The target was YmaF, a protein from Sporomusaceae, and the sequence used here may be just one domain of it. The site lay mostly on its beta strands and adjoining loops, which offered a mix of hydrophobic side chains, acidic side chains and exposed backbone.

Target sequence: MSEEQERKPGHEDNEGRRGVHVHGYNTLTEVADEHQHVIMGVSAPARLAEGSHIHRVRGRTSFHVDHWHWYDVLSGPAVAMPGGQHIHYFAGETSFDDNHTHDYSGVLGLSPDVMDDDCDDDKYYMMKPKYPKRD

The binder was a nanobody, numbered sequentially along its chain, with this starting sequence: QVQLQESGGGLVQPGGSLRLSCAASGDTVKINIMGWYRQSPGKQRELVATILLDGQIIHVYSVKGRFTISRENAKNAWYLQMNSLKPEDTGVYYCHAVLKGSRESWGQGTQVTVSS

Predicted complex (target, then binder):
């Protein structure tokens, strides 16, 4: 039954990662050169960023009108949602291919917070987005 | 750089209405996502409503049906119509933009106070 050696619990502070998770996404680019592409996929795992986390959103758009574009952007910080879940925004501009680019924006879909499930409470902010100082 | 300026805050009685406006200036072609957040006393800033580049709208449940986000792209402006205001809506409201590269820009905030 047990497949593991007994090891000392809990003291390794190694990766700085809190809750490994990903988000799905699906959006359309803006129209450019009279067409659009689909941007869809699954984000990279979370990266810690000053009391919150972000995800890399990278891939190829759908193939349309004999080409595709690359996209590669970091998301914004976690945005708390009801039910112990969160989203992230991402926005950018595709690679320049076939003499144009496309703007895009989207949402990394719901994923559970690393804390318990209490709704509409300061507890959502245990994974708290961190807003930079204003000038 | 993008600068954001809110207007339209103030004091209102419960059940009243306000309309907040956000005007963007500078390199506004980089704005892909437009939104509103609020910060109540003693709490963290929270999302109120967002409008994405493709027109999708996100609201938090506590304001659904009472608040409406809209935009005027030709004016580089977006709005929050707040109806049926409640005391728990009291706070500082910030306009928010997400630029290409997922960078954020924030306004200075406008106070909304709902009290009898």
């Amino acid at each position: 039954m047990s497949e593991e050696q007994e090891r000392k619990p809990g003291h390794e502070d190694n990766e700085g990662r809190r809750g490994v998770h990903v988000h799905g996404y699906n959006t359309l680019t803006e129209v450019a050169d009279e067409h659009q592409h689909v941007i869809m996929g699954v984000s990279a795992p979370a990266r810690l960023a000053e009391g919150s986390h972000i995800h890399r959103v990278r891939g190829r758009t759908s193939f349309h009108v004999d080409h595709w574009h690359w996209y590669d952007v970091l998301s914004g910080p976690a945005v708390a949602m009801p039910g112990g879940q969160h989203i992230h925004y991402f926005a950018g501009e595709t690679s320049f291919d076939d003499n144009h680019t496309h703007d895009y924006s989207g949402v990394l879909g719901l994923s559970p917070d690393v804390m318990d499930d209490d709704c509409d409470d300061d507890k959502y902010y245990m994974m708290k987005p961190k807003y930079p100082k204003r000038d | 750089q993008v600068q954001l300026q809110e207007s339209g805050g103030g004091l209102v009685q419960p059940g009243g209405s306000l309309r907040l406006s956000c005007a963007a200036s500078g390199d506004t072609v980089k704005i892909n996502i437009m939104g509103w957040y609020r910060q109540s006393p003693g709490k963290q800033r929270e999302l109120v409503a967002t409008i994405l580049l493709d027109g999708q709208i996100i609201h938090v449940y506590s304001v659904k049906g009472r608040f409406t986000i809209s935009r005027e792209n030709a004016k580089n402006a977006w709005y929050l119509q707040m109806n049926s205001l409640k005391p728990e809506d009291t706070g500082v409201y910030y306009c928010h933009a997400v630029l290409k590269g997922s960078r954020e820009s924030w306004g200075q905030g406008t106070q909304v106070t709902v009290s009898s």

All structures and outcomes were computed, not measured, with each edit's effect inferred from how a predictive model rated the interface.

## Leu52 to His

The first candidate changed binder Leu52 to His and was expected to reduce affinity. This CDR2 leucine had rested against the target's Tyr89 and Val107. The histidine version could not be placed reliably, but a polar ring plausibly suited that hydrophobic patch less well.

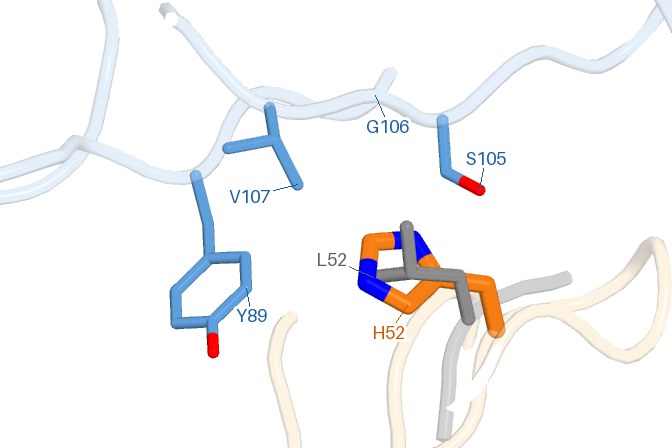
Leu52 to His near target Tyr89 and Val107, with the old side chain gray, the new one orange and target residues blue. Each close-up shows one of several predicted models, with close polar atoms joined by dashes; only those that persist from model to model count as bonds in the text.

## Glu104 to Trp

In the binder's CDR3, Glu104 to Trp was expected to reduce affinity sharply. The glutamate had lain against target Pro77. Aromatic rings often stack well on proline, yet this candidate had no dependable binding geometry. Perhaps the ring was too bulky.

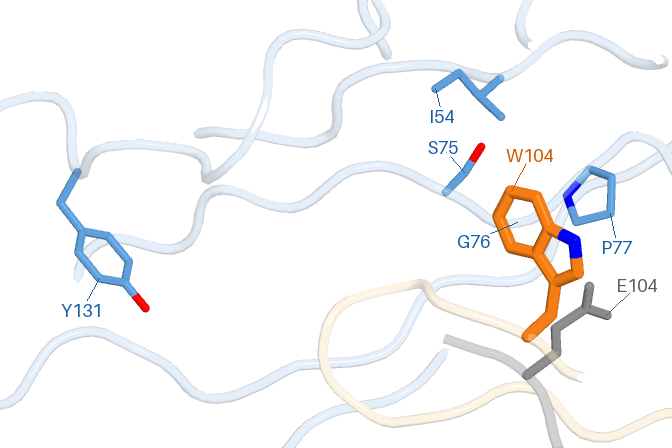
Glu104 to Trp near target Gly76, Pro77 and Tyr131.

## Glu104 to Arg

At the same binder position, Glu104 to Arg was expected to lower affinity. Arginine offered a flexible chain to lay against target Pro77, but reversed the charge. Its placement was uncertain, and the glutamate had no salt bridge whose loss would explain the result.

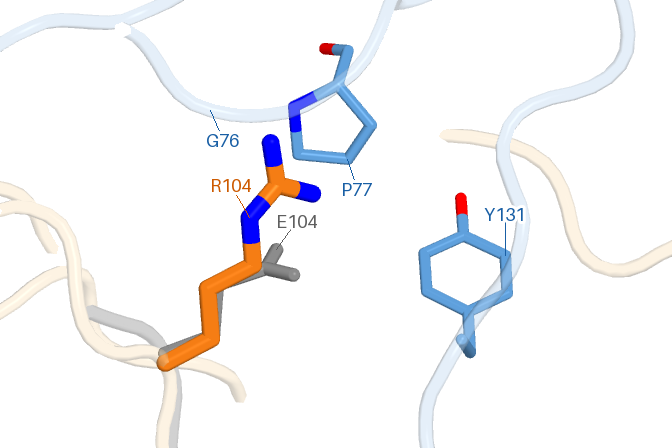
Glu104 to Arg, overlaid on the earlier pose, near target Pro77 and Tyr131.

## Glu104 to Gly

With binder Glu104 to Gly, a large drop in affinity was expected. Again the docking was unclear. Removing the side chain probably sacrificed the packing on target Pro77 and may have loosened the loop. Since larger residues had also fared badly, glutamate's particular size and charge may both have mattered.

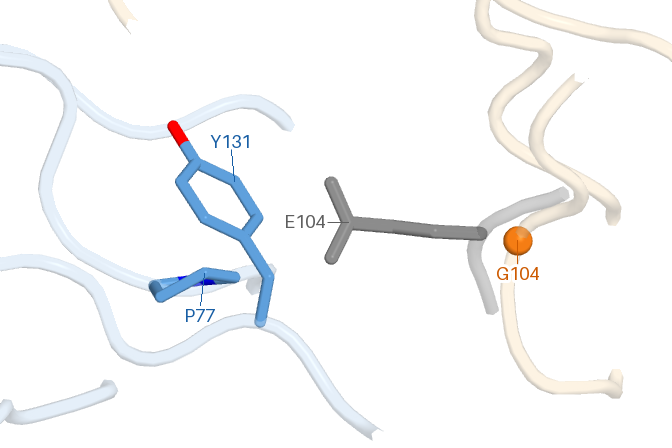
Glu104 to Gly, overlaid on the earlier pose, near target Pro77 and Tyr131.

## Leu53 to Ile

Back in CDR2, binder Leu53 to Ile was expected to enhance affinity, and this candidate became the running best. Isoleucine kept leucine's contacts with target Glu30, Asp103 and Tyr104 and its backbone hydrogen bond to Ser105, while also packing against that serine. Binder Asn32 gained a backbone bond to target Ser105, and binder Leu52 reached target Gly106. Moving a methyl branch apparently helped the neighbors settle too.

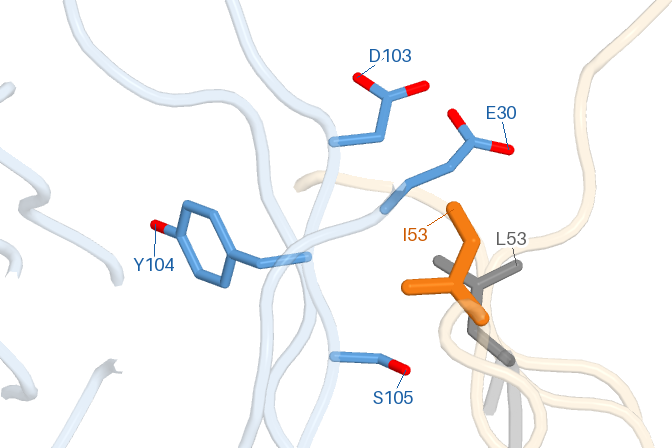
Leu53 to Ile beside target Glu30, Asp103, Tyr104 and Ser105.

## Ile33 to Arg

Changing Ile33 to Arg in the binder's CDR1 was expected to weaken binding greatly. Isoleucine had sat against target Tyr89 and Ser105. No trustworthy arrangement emerged for arginine, whose length and charge were probably hard to accommodate beside the tyrosine ring.

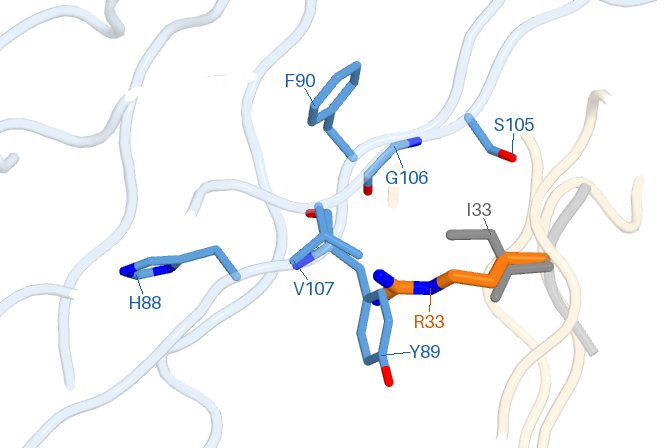
Ile33 to Arg, overlaid on the earlier pose, near target Tyr89 and Ser105.

## Lys100 to His

Reduced affinity was the expectation for Lys100 to His in the binder's CDR3. In the running best, lysine touched target Gly92 and formed a salt bridge with Glu93. Histidine touched both residues but made no bridge, suggesting that this acidic spot favored a longer, reliably positive side chain.

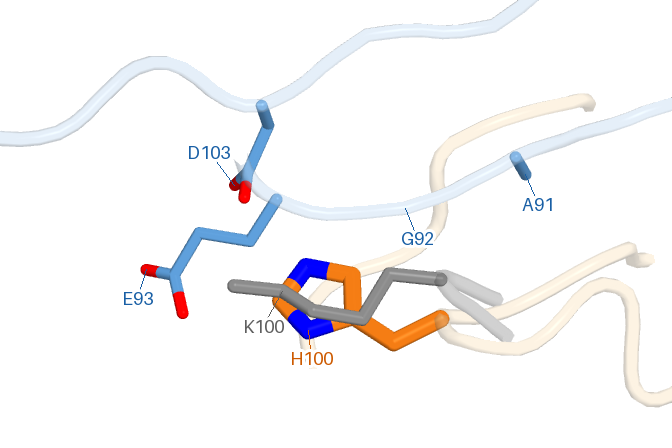
Lys100 to His near target Gly92, Glu93 and Asp103, with the old binder overlaid on the new pose.

## Thr50 to Ser

The CDR2 edit Thr50 to Ser was expected to enhance affinity and was carried forward. Binder Thr50 had hydrogen-bonded to target Tyr89 in the starting design, but by now only packed against it. Serine did both. Shedding a methyl group may have freed the hydroxyl to find a better angle.

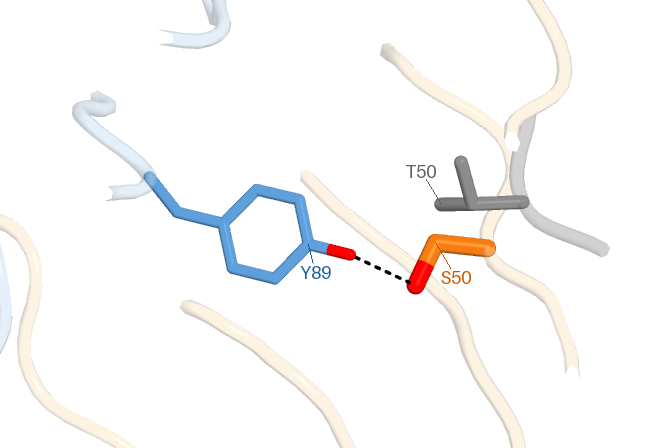
Thr50 to Ser beside target Tyr89.

## Ile53 to Leu

Reverting binder Ile53 to Leu was expected to reduce affinity, so isoleucine stayed. The position's own contacts were unchanged, and the losses came elsewhere. Binder Asn32 gave up its backbone bond to target Ser105, while binder Leu52 and Lys100 drew away from target Tyr89 and Glu93, respectively. The effect seemed to travel through the surrounding loops.

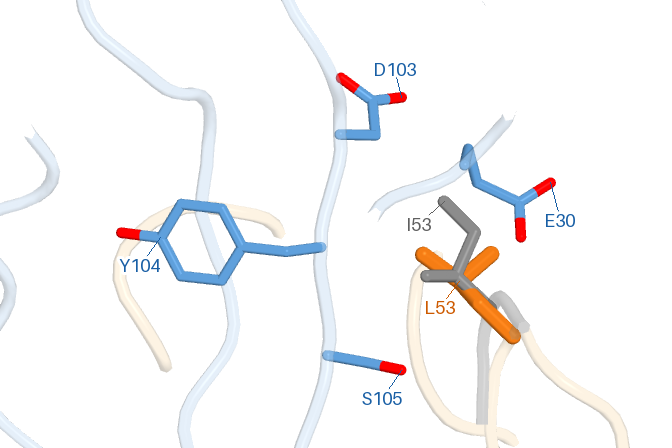
Ile53 to Leu beside target Glu30, Asp103, Tyr104 and Ser105.

## Lys100 to Arg

For binder Lys100 to Arg, enhanced affinity was expected, making this candidate the running best. Lysine's salt bridge was at this point with target Asp103, whereas arginine bridged both Asp103 and Glu93. Binder Asn32 also gained a hydrogen bond to that aspartate. Arginine's broad, charged tip could presumably span acids that lysine engaged singly and histidine had failed to bridge.

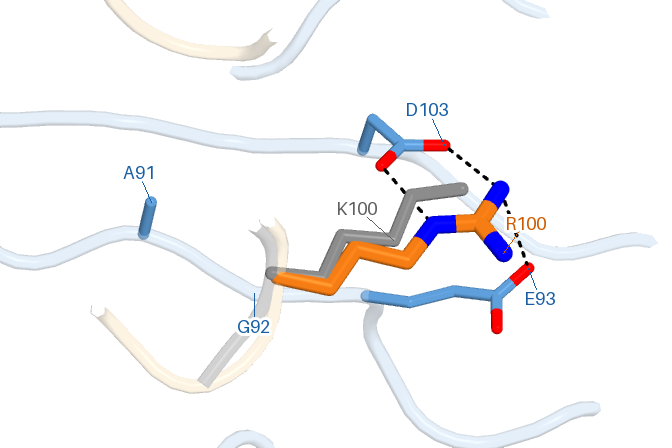
Lys100 to Arg near target Gly92, Glu93 and Asp103.

## Ser102 to Arg

Binder Ser102 to Arg, also in CDR3, was expected to cut affinity severely. Serine's hydroxyl had hydrogen-bonded to the backbone of target Leu74 and Ala91, and its own backbone had paired with Ala91. Arginine retained only the contact with target Ser75, and binder Asn32 lost its bond to target Asp103. A new salt bridge from binder Lys30 to that aspartate did not compensate. The space probably suited only a small residue.

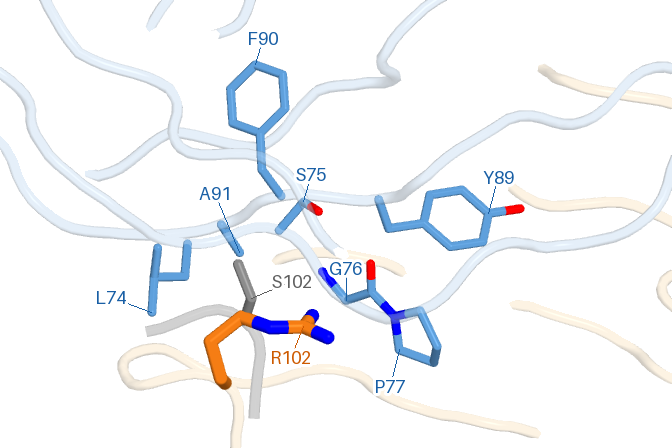
Ser102 to Arg near target Leu74, Ser75 and Ala91.

## Ile53 to Leu, with Arg100 present

On the updated running best, binder Ile53 to Leu was again expected to reduce affinity. The position's direct contacts held, but binder Leu52 once more lost touch with target Tyr89. The repeat supported the idea that residue 53 helped position its neighbor.

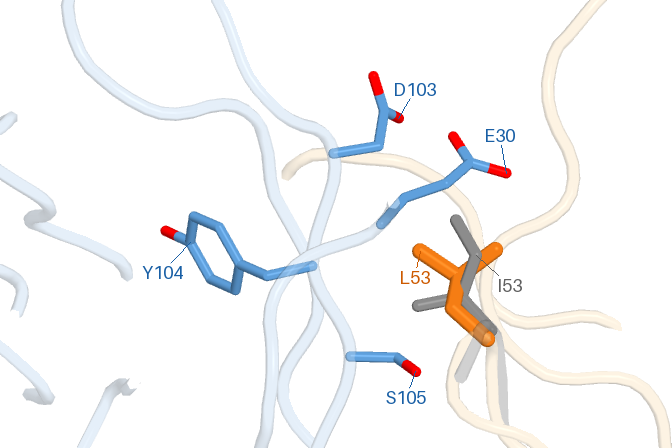
Ile53 to Leu near target Glu30, Asp103, Tyr104 and Ser105.

## Ile58 to Leu

Ile58 to Leu, in the binder's CDR2, was expected to leave affinity about the same and was not kept. Isoleucine had touched target Val107, and leucine touched Tyr89 instead, apparently an even trade of hydrophobic contacts.

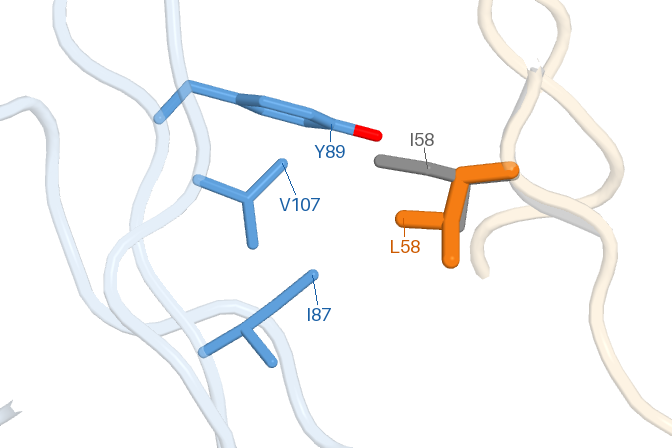
Ile58 to Leu near target Ile87, Tyr89 and Val107.

## Asn32 to Tyr

Little change in affinity was expected from Asn32 to Tyr in the binder's CDR1, and the running best stood. Asparagine had hydrogen-bonded to target Gly92, Asp103, Tyr104 and Ser105. Tyrosine kept only the Asp103 bond, while packing against Ala91, Gly92 and Asp103. Binder Lys30 gained a salt bridge to that aspartate as binder Arg100 lost its own, and the framework picked up contact with target Tyr131. Gains and losses seemed to cancel.

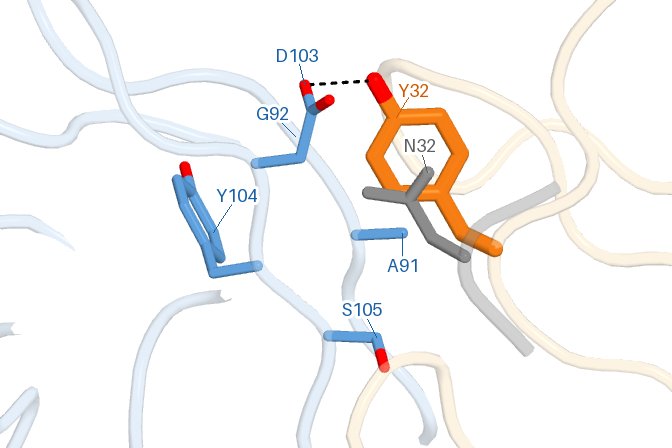
Asn32 to Tyr near target Ala91, Gly92, Asp103 and Tyr104.

## Asn32 to Phe

Binder Asn32 to Phe was expected to enhance affinity, and it joined the running best. Phenylalanine gave up all of asparagine's hydrogen bonds but lay across target Ala91, Asp103, Tyr104 and Ser105. Binder Lys30 bridged to target Asp103, and binder Val98 met target Tyr89, although binder Ile33 and Ser50 lost some packing. Unlike tyrosine, this ring left Arg100's bridge to the aspartate intact, perhaps because it had no hydroxyl to compete.

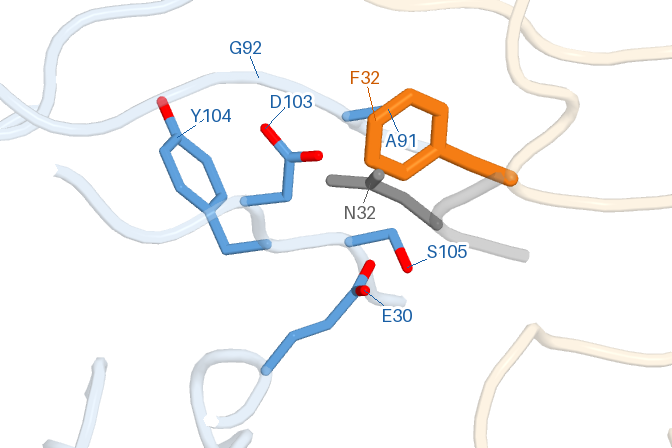
Asn32 to Phe near target Ala91, Asp103, Tyr104 and Ser105.

## Ile53 to Arg

With binder Ile53 to Arg, affinity was expected to stay roughly level, so the edit was not adopted. Isoleucine by now touched only target Glu30. Arginine kept that contact and added a salt bridge, while binder Lys30 and Trp106 gained packing on target Asp103 and Tyr131, respectively. The new charge pair may merely have offset the loss of isoleucine's compact shape.

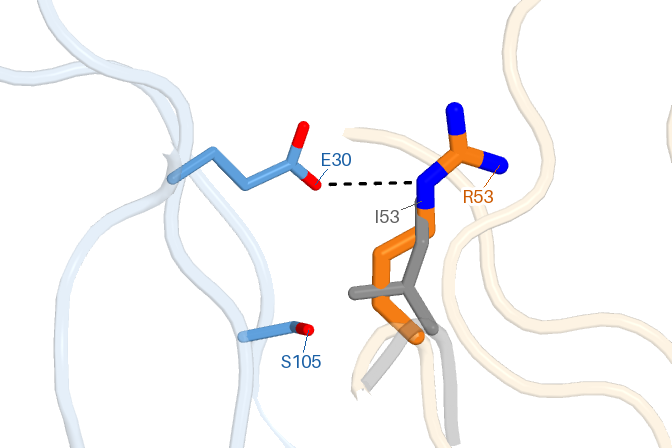
Ile53 to Arg near target Glu30 and Ser105.

## What the target favored

The best design overall combined Asn32 to Phe, Thr50 to Ser, Leu53 to Ile and Lys100 to Arg. Its interface was modelled with confidence, and its predicted affinity was far above that of the starting design.

Final sequence: QVQLQESGGGLVQPGGSLRLSCAASGDTVKIFIMGWYRQSPGKQRELVASILIDGQIIHVYSVKGRFTISRENAKNAWYLQMNSLKPEDTGVYYCHAVLRGSRESWGQGTQVTVSS

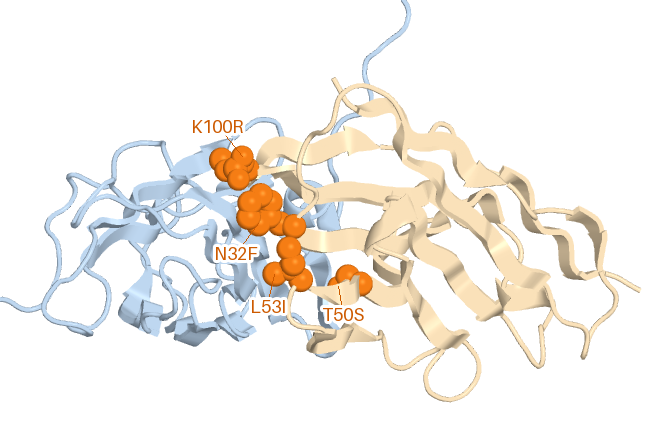
The final complex, with the target pale blue, the binder pale orange and the side chains that differ from the start as orange spheres.

The predictions favored a hydrophobic cover over the target's strands. Binder Ile33 and Val98 met target Tyr89, with binder Ser50 supplying a hydrogen bond, and binder Leu47 and Leu52 covered target Val79 and Val107. Binder position 32 did best with a plain aromatic ring. At position 53, isoleucine was preferred to leucine and arginine was tolerated.

The target's acids favored positive partners, with binder Arg100 bridging to Asp103 and binder Lys30 to both Glu30 and Asp103. In CDR3, the predictions favored keeping the small Gly101 and Ser102 against the backbone of target Ala91, and Glu104 against target Pro77. They argued against histidine at binder positions 52 and 100, any of the tested replacements for Glu104, and especially arginine at 33 or 102.